# Mutating a minibinder against a GreA/GreB family elongation factor

The target is a GreA/GreB family elongation factor from Geminicoccus.

Target sequence: MSRAFVKETDDDTADALPDRPVSTERNLVTPSGYRQIEERLAYWRAQDMNAPADDLTAKARIARELRYWTARWSSAELIEPPAEPEQVVFGTTVTLRHPDDRMQVISLVGEDESAPEDGRIAWTAPLARALIGLEEGEVVRFHDEDLEIVTIEPVAESVG

Starting binder sequence: NIEKIEKKLKEKKEILKIMKEILEYMEKIMEKFDEAIVKLEKLNDKKKLKNAQEIDKAYEKEYYNFESDVQEEVWEVISLKIKLEAEKEKEKKQ

Predicted starting complex, target first:
Amino acid sequence: MSRAFVKETDDDTADALPDRPVSTERNLVTPSGYRQIEERLAYWRAQDMNAPADDLTAKARIARELRYWTARWSSAELIEPPAEPEQVVFGTTVTLRHPDDRMQVISLVGEDESAPEDGRIAWTAPLARALIGLEEGEVVRFHDEDLEIVTIEPVAESVG
Amino acid sequence: NIEKIEKKLKEKKEILKIMKEILEYMEKIMEKFDEAIVKLEKLNDKKKLKNAQEIDKAYEKEYYNFESDVQEEVWEVISLKIKLEAEKEKEKKQ
Repeated sequence: MSRAFVKETDDDTADALPDRPVSTERNLVTPSGYRQIEERLAYWRAQDMNAPADDLTAKARIARELRYWTARWSSAELIEPPAEPEQVVFGTTVTLRHPDDRMQVISLVGEDESAPEDGRIAWTAPLARALIGLEEGEVVRFHDEDLEIVTIEPVAESVG
Repeated sequence: NIEKIEKKLKEKKEILKIMKEILEYMEKIMEKFDEAIVKLEKLNDKKKLKNAQEIDKAYEKEYYNFESDVQEEVWEVISLKIKLEAEKEKEKKQ
């Protein structure tokens, strides 16, 4: 009889929102990418501490983000950029020569580190997949252009 | 051929702008879906809650797939800008 009342602290609402899709690709990260994941976790933990107790939607969104970033943190495989890369791999910066001799610099990084405006693409992106395994001087055909690999360098690490 | 590249770049930029607008609408819809799901949870209608959660899950998957397409389009616009600059340099040397 006394146990017939409503459970006051049921967390069903916090779990009401479906999970964000988690990539099925290996979660390779640079040292900077690992720090970025840790920063995302810290951010969402702070949001959780500061969320109004009666804003159930906000708490559910925060809980979903925490589940997502915990999964990314747990699956992260830290890869140090190779110091003297002999071929295009994760953690390399590649200088490409276009058919008209213009140069394009791209870095192959983790999926959470992608920033195309800064020349950073996920190692799983189509262009990156086409480049992986190739050496300096090799040519790849991508979107109707032949791209020559001029240099392969380790990706630079950001500090901070 | 500068004119041809400029036309293609203008078209790609307009496509990118529209794609980003679509992302913004999808985000707003996701926000409304989040609100609705929490309300349904409070009302304890398990059948309708489950149906809404399945729709939201599918929608979020499409959102993140489309965001990936937007990132690729950004890359293509950047590549065209570089190509245009190179063609302009060639014509100045003529």

None of these binders has been made or tested, and all structures and binding effects are predictions.

## Round 1: D34W and K61Y

On the binder's first helix, Asp34 lies against target Leu17 and Arg61 and forms salt bridges with Arg61 and Arg64. Lys61, on its second helix, only grazes target Pro21. Is D34W with K61Y a predicted upgrade for binding?

No, it is a predicted downgrade, and the starting sequence remains the working design. The variant cannot be placed reliably on the target. Trading a carboxylate that pairs with two arginines for a bulky ring is a plausible cause, although K61Y may contribute.

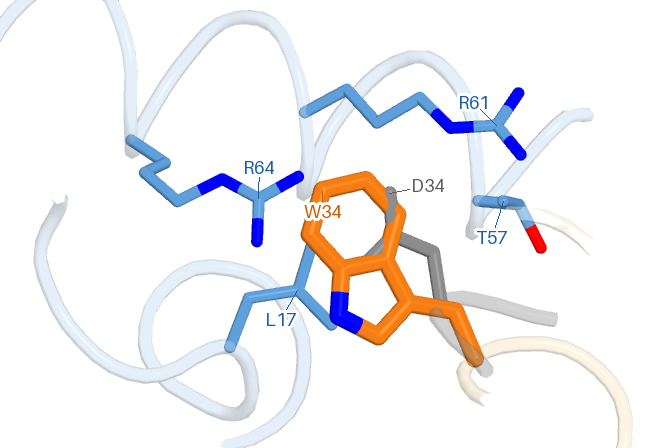
D34W overlaid on the earlier pose, with the old side chain gray, the new one orange, and target Leu17, Thr57, Arg61 and Arg64 blue. Dashes in these pictures mark polar contacts in a single prediction; the text goes by what most predictions agree on, which may be fewer bonds.

## Round 2: I82F and E87D

Late in the binder's second helix, Ile82 rests against target Arg102 and Gln104, while Glu87 sits near the like-charged target Asp100. What verdict would you predict for I82F with E87D?

Neutral: predicted binding is flat, and neither mutation is kept. Phe82 meets target His98 and Gln104, and the shorter Asp87 has no lasting contact. Any relief of charge repulsion seems small or offset.

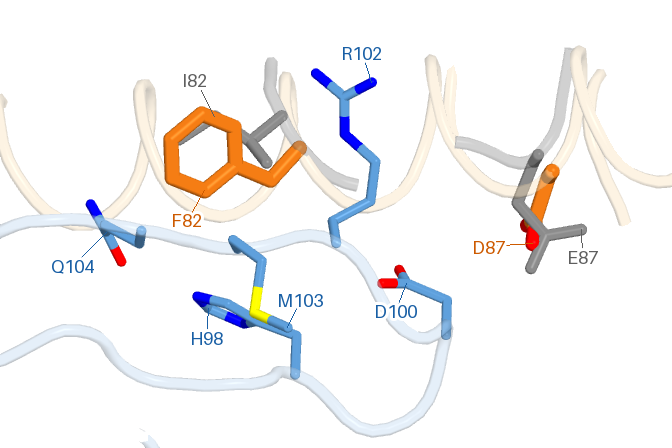
I82F and E87D with target His98, Asp100, Arg102 and Gln104.

## Round 3: I82K

I82K puts a positive charge where the binder's isoleucine meets target Arg102 and Gln104. What happens to predicted binding?

It stays put, so Ile82 remains. Lys82 only brushes Arg102, and binder Ile78 takes over from Gln71 against target Pro116. Packing at position 82 appears to matter little.

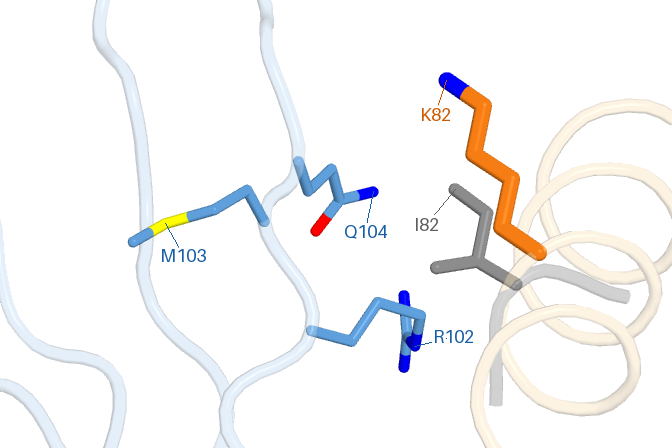
I82K with target Arg102, Met103 and Gln104.

## Round 4: E31M and Y64F

Binder Glu31 leans on target Arg61 and hydrogen-bonds to it through its own backbone. Binder Tyr64 lies against target Arg20 and Pro21 and hydrogen-bonds to Arg20. Does the variant with E31M and Y64F lose predicted affinity?

Yes, modelled affinity is lost, and both mutations are dropped. No dependable pose emerges. Phenylalanine lacks tyrosine's hydrogen-bonding hydroxyl, and methionine removes a negative charge near an arginine, so either could be responsible.

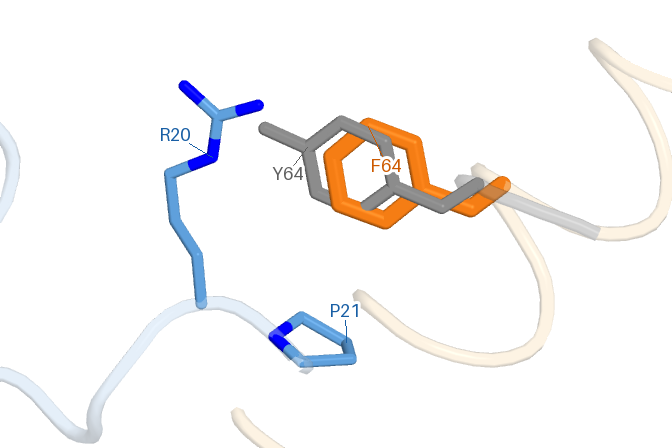
Y64F overlaid on the earlier pose, with target Arg20 and Pro21.

## Round 5: E41A

Glu41, on the binder's first helix, touches target Ala16 and sits close to target Asp12. Is E41A expected to sacrifice binding strength?

No, predicted strength improves, and E41A enters the working design. Ala41 only skims target Thr13 and Ala16, and binder Val38 loses its contact with Thr13. Since packing shrinks, the gain probably comes from removing repulsion between two carboxylates.

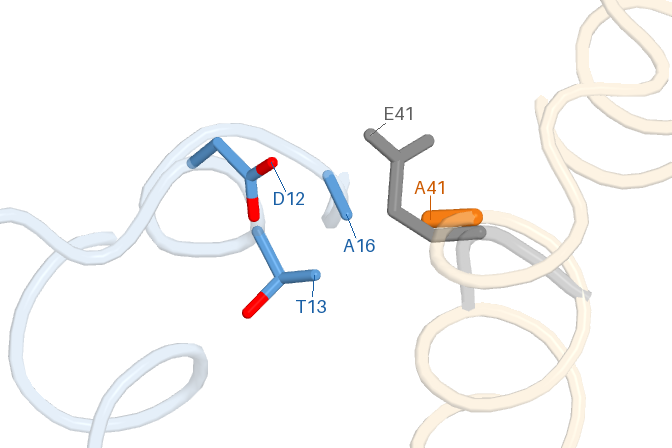
E41A with target Asp12, Thr13 and Ala16.

## Round 6: V74I

Val74, on the binder's second helix, rests on target Pro116. Is V74I a predicted upgrade over the working design?

No, it is computed to be a sideways move, and Val74 stays. Ile74 meets the same proline, while binder Trp75 loses touch with target Ile121. The extra carbon apparently finds nothing useful to fill.

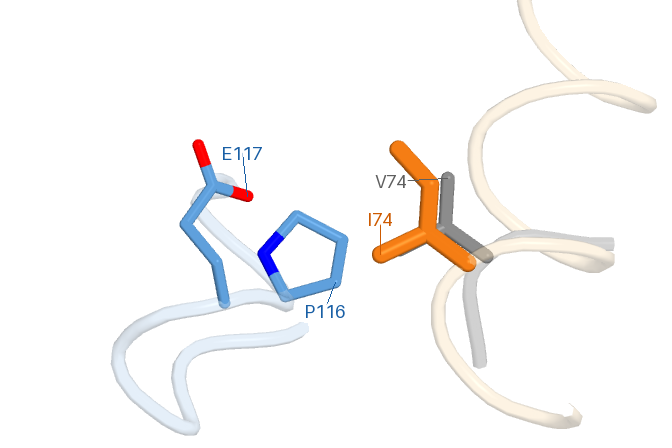
V74I with target Pro116 and Glu117.

## Round 7: E35Y and E85L

Binder Glu35, on the first helix, makes glancing contact with target Thr57 and Arg61. Binder Glu85, on the second, has no consistent target partner. What verdict would you predict for E35Y with E85L?

Strongly unfavourable: predicted binding falls sharply, and the pair is discarded. There is no trustworthy pose, and the sparse original contacts do not explain so large a loss. Replacing two charged residues with hydrophobic ones might disturb how the binder folds or docks.

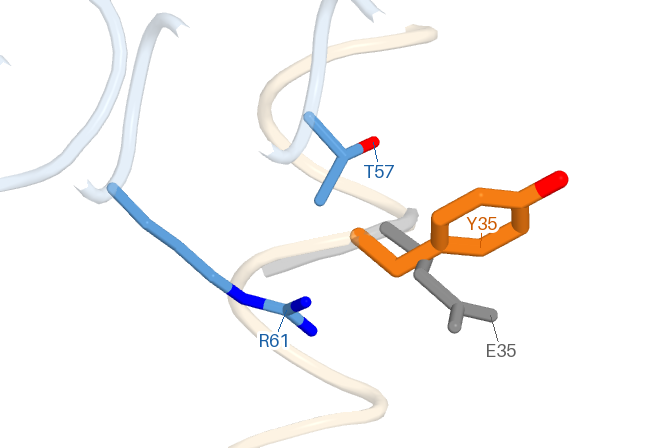
E35Y overlaid on the earlier pose, with target Thr57 and Arg61.

## Round 8: E31D and E76H

The backbone of binder Glu31 hydrogen-bonds to target Arg61, whereas binder Glu76 makes no lasting contact with the target. If you introduce E31D and E76H, what happens to predicted binding?

It holds about level, and neither mutation is adopted. Asp31 keeps the backbone bond and adds a salt bridge to Arg61, and His76 reaches target His143. These polar contacts may only repay the cost of shedding water.

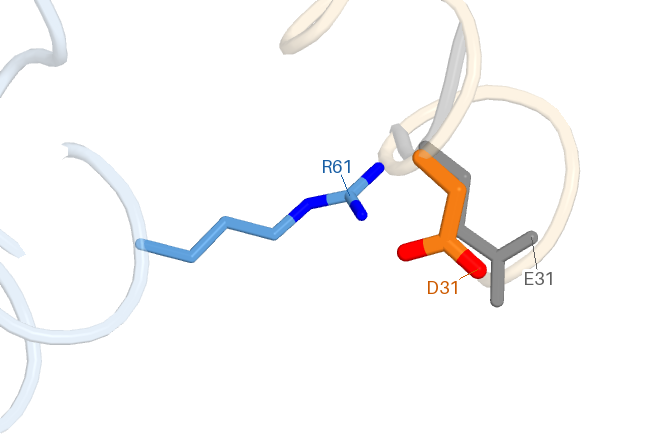
E31D with target Arg61.

## Round 9: E35K

E35K reverses the charge of a binder residue that just reaches target Thr57 and Arg61. Does this variant lose predicted affinity?

No, modelled affinity is preserved, though without a gain Glu35 stays. Lys35 settles against Thr57, while binder Val38 swaps that partner for target Thr13. The acid at position 35 seems dispensable, so its loss alone is unlikely to explain round 7.

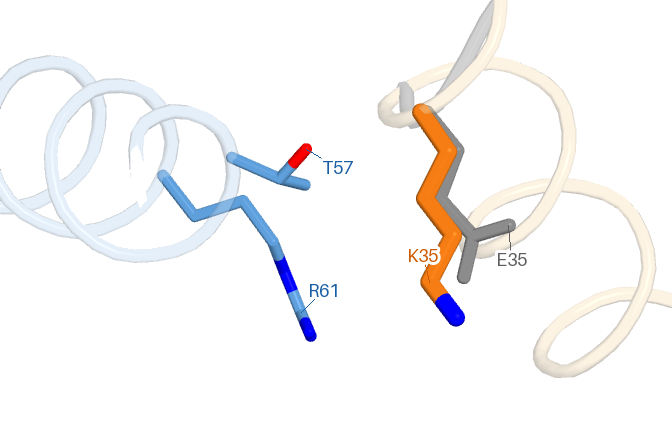
E35K with target Thr57 and Arg61.

## Round 10: I78V and S79T

On the binder's second helix, Ile78 lies against target Glu117, and Ser79 scarcely reaches target Gln104. Is I78V with S79T expected to sacrifice binding strength?

No, predicted strength improves, and both mutations join the working design. Val78 retains the Glu117 contact, and Thr79 hydrogen-bonds to Gln104. Threonine's branched side chain may hold its hydroxyl in a better orientation, but neither mutation is tried alone, so the credit belongs to the pair.

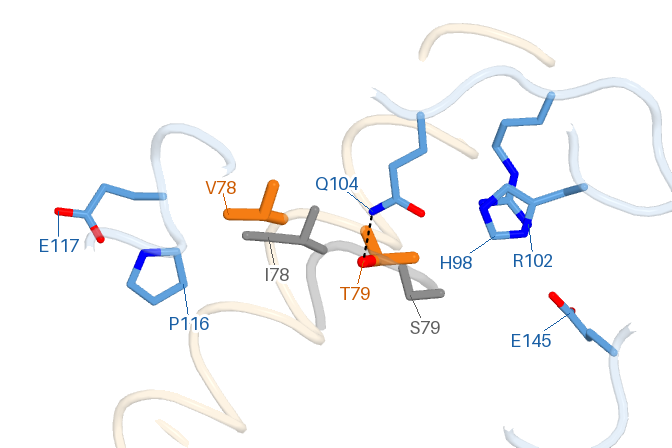
I78V and S79T with target residues including Gln104, Pro116 and Glu117.

## Round 11: E31D and K61R

Binder Glu31 still has its backbone hydrogen bond to target Arg61, and binder Lys61 lightly touches target Pro21. Is E31D with K61R a predicted upgrade?

No, the prediction is a sideways move, and the working design is unchanged. Asp31 packs against target Arg61 and forms a salt bridge with it, while the binder's new arginine only grazes Pro21. That bridge has now appeared twice without a benefit, suggesting it adds little.

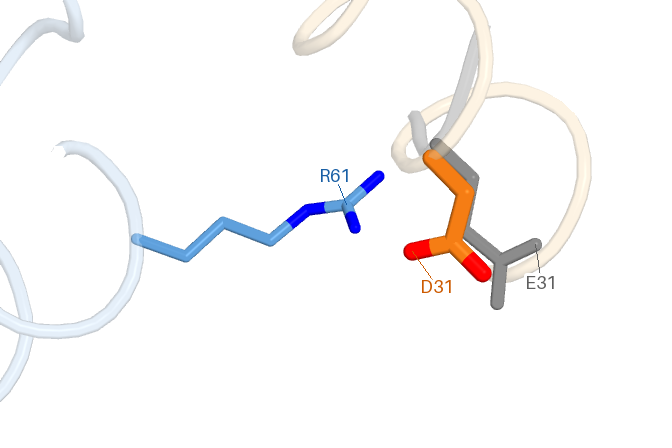
E31D beside target Arg61.

## Round 12: V38G

In the working design's current model, Val38 on the first helix nestles among target Thr13, Leu56 and Thr57. What verdict would you predict for V38G?

Strongly unfavourable: computed binding drops steeply, so Val38 is retained. The variant has no reliable placement on the target. Glycine removes the nonpolar side chain and tends to destabilize helices, and both effects probably contribute.

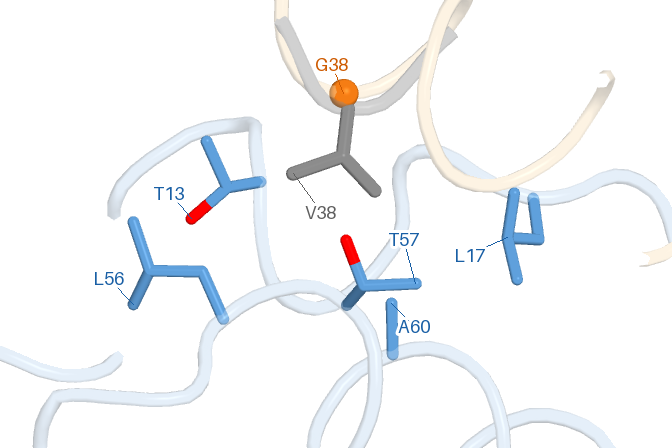
V38G overlaid on the earlier pose, with target Thr13, Leu17, Leu56 and Thr57.

## Round 13: K57R

Lys57, on the binder's second helix, lies against target Pro18. What happens to predicted binding with K57R?

It stays put, and Lys57 is kept. Arg57 touches the same proline, likely because either side chain offers a similar aliphatic stem to the ring.

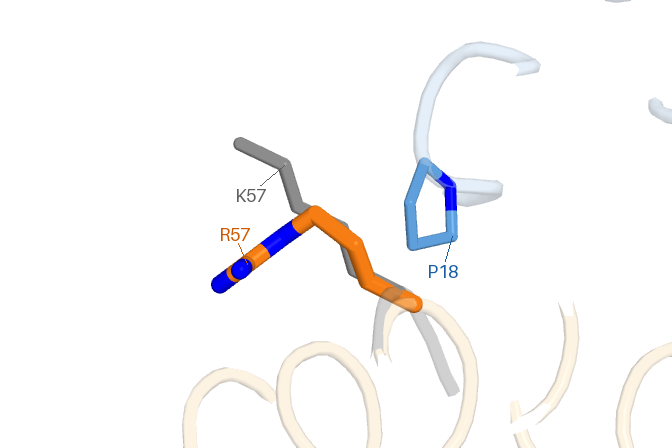
K57R with target Pro18.

## Round 14: W75L

Trp75, on the binder's second helix, spreads across target Gln104, Ile106, Ile121 and Leu127. Does the W75L variant lose predicted affinity?

No, it gains a great deal of predicted affinity, and W75L is carried forward. Leu75 keeps only Ile121 as a partner, but binder Glu72 now packs against target Pro126, and binder Thr79 against target Gln104. The large indole may have been propping the surfaces apart, whereas leucine stays hydrophobic and could let the helix settle.

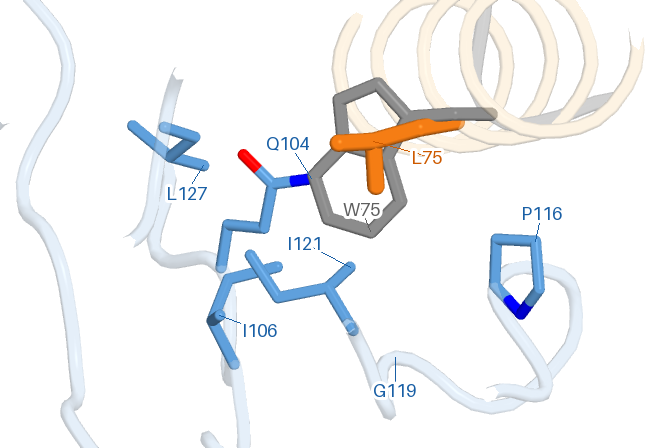
W75L with target residues including Gln104, Ile106, Ile121 and Leu127.

## Round 15: E60I and A86H

On the binder's second helix, Glu60 forms a salt bridge with target Arg64, and Ala86 just brushes target Arg102. Is E60I with A86H expected to sacrifice binding strength?

No, modelled strength improves, and both mutations are kept. His86 lies against Arg102 and hydrogen-bonds to the backbone of target Asp100. Ile60 only skims target Arg64 and the loop from Pro18 to Pro21, and binder Gln53 loses its packing against Pro18. The histidine's contacts may outweigh the lost bridge, but the two mutations' effects cannot be separated.

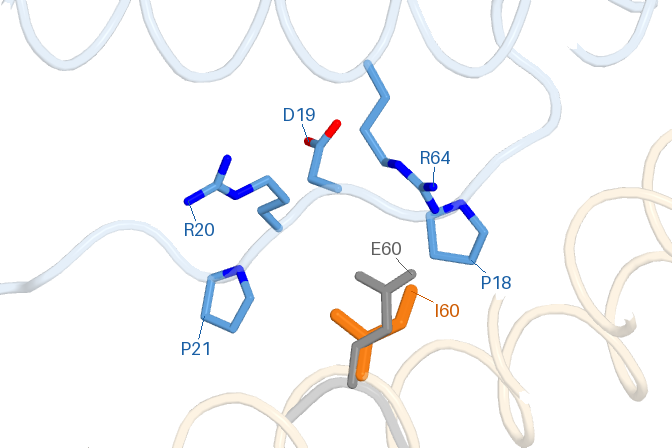
E60I with target Pro18, Asp19, Arg20, Pro21 and Arg64.

## Round 16: K57Q and V74I

Binder Lys57 touches target Pro18, and binder Val74 touches target Pro116 and Glu117. Is K57Q with V74I a predicted upgrade?

No, it is a sideways move in the prediction, and neither is kept. Both new residues retain the old partners, which suggests that these contacts tolerate modest changes in side chain.

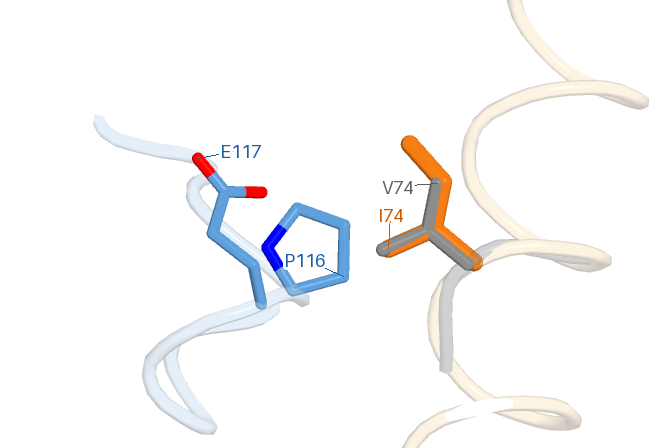
V74I beside target Pro116 and Glu117.

## What this target wants from a binder

The best design carries E41A, E60I, W75L, I78V, S79T and A86H. It is predicted to bind far better than the start, with a confidently modelled interface.

Final binder sequence: NIEKIEKKLKEKKEILKIMKEILEYMEKIMEKFDEAIVKLAKLNDKKKLKNAQEIDKAYIKEYYNFESDVQEEVLEVVTLKIKLEHEKEKEKKQ

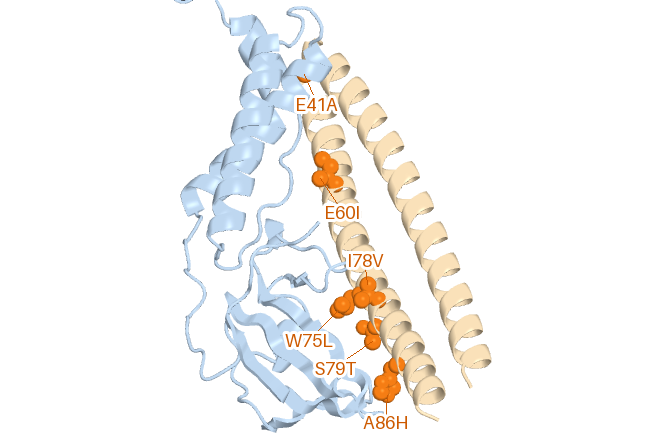
The whole final complex, with the target pale blue, the binder pale orange, and side chains that differ from the start as orange spheres.

On the binder's first helix, the predictions favor a nonpolar side chain at position 38, where valine meets target Leu17, Leu56 and Thr57, and a small, uncharged one at 41, near target Asp12. They also support keeping binder Asp34 for target Arg61 and Arg64 and, on the second helix, Tyr64 for target Arg20, although both are changed only in paired mutations.

Further along the second helix, they favor a medium-sized hydrophobic residue, leucine, at 75 against target Ile121. Binder Val78 with Thr79, and Ile60 with His86, are favored as pairs, each adding a hydrogen bond to the target's stretch from Asp100 to Gln104.

The predictions argue against glycine at binder position 38, glutamate at 41, tryptophan at 75, and the combination of Tyr35 and Leu85. The substitutions tried at 57, 74 and 82 make little difference. Overall, they favor side chains whose size and charge suit their surroundings, even when those side chains touch less of the target.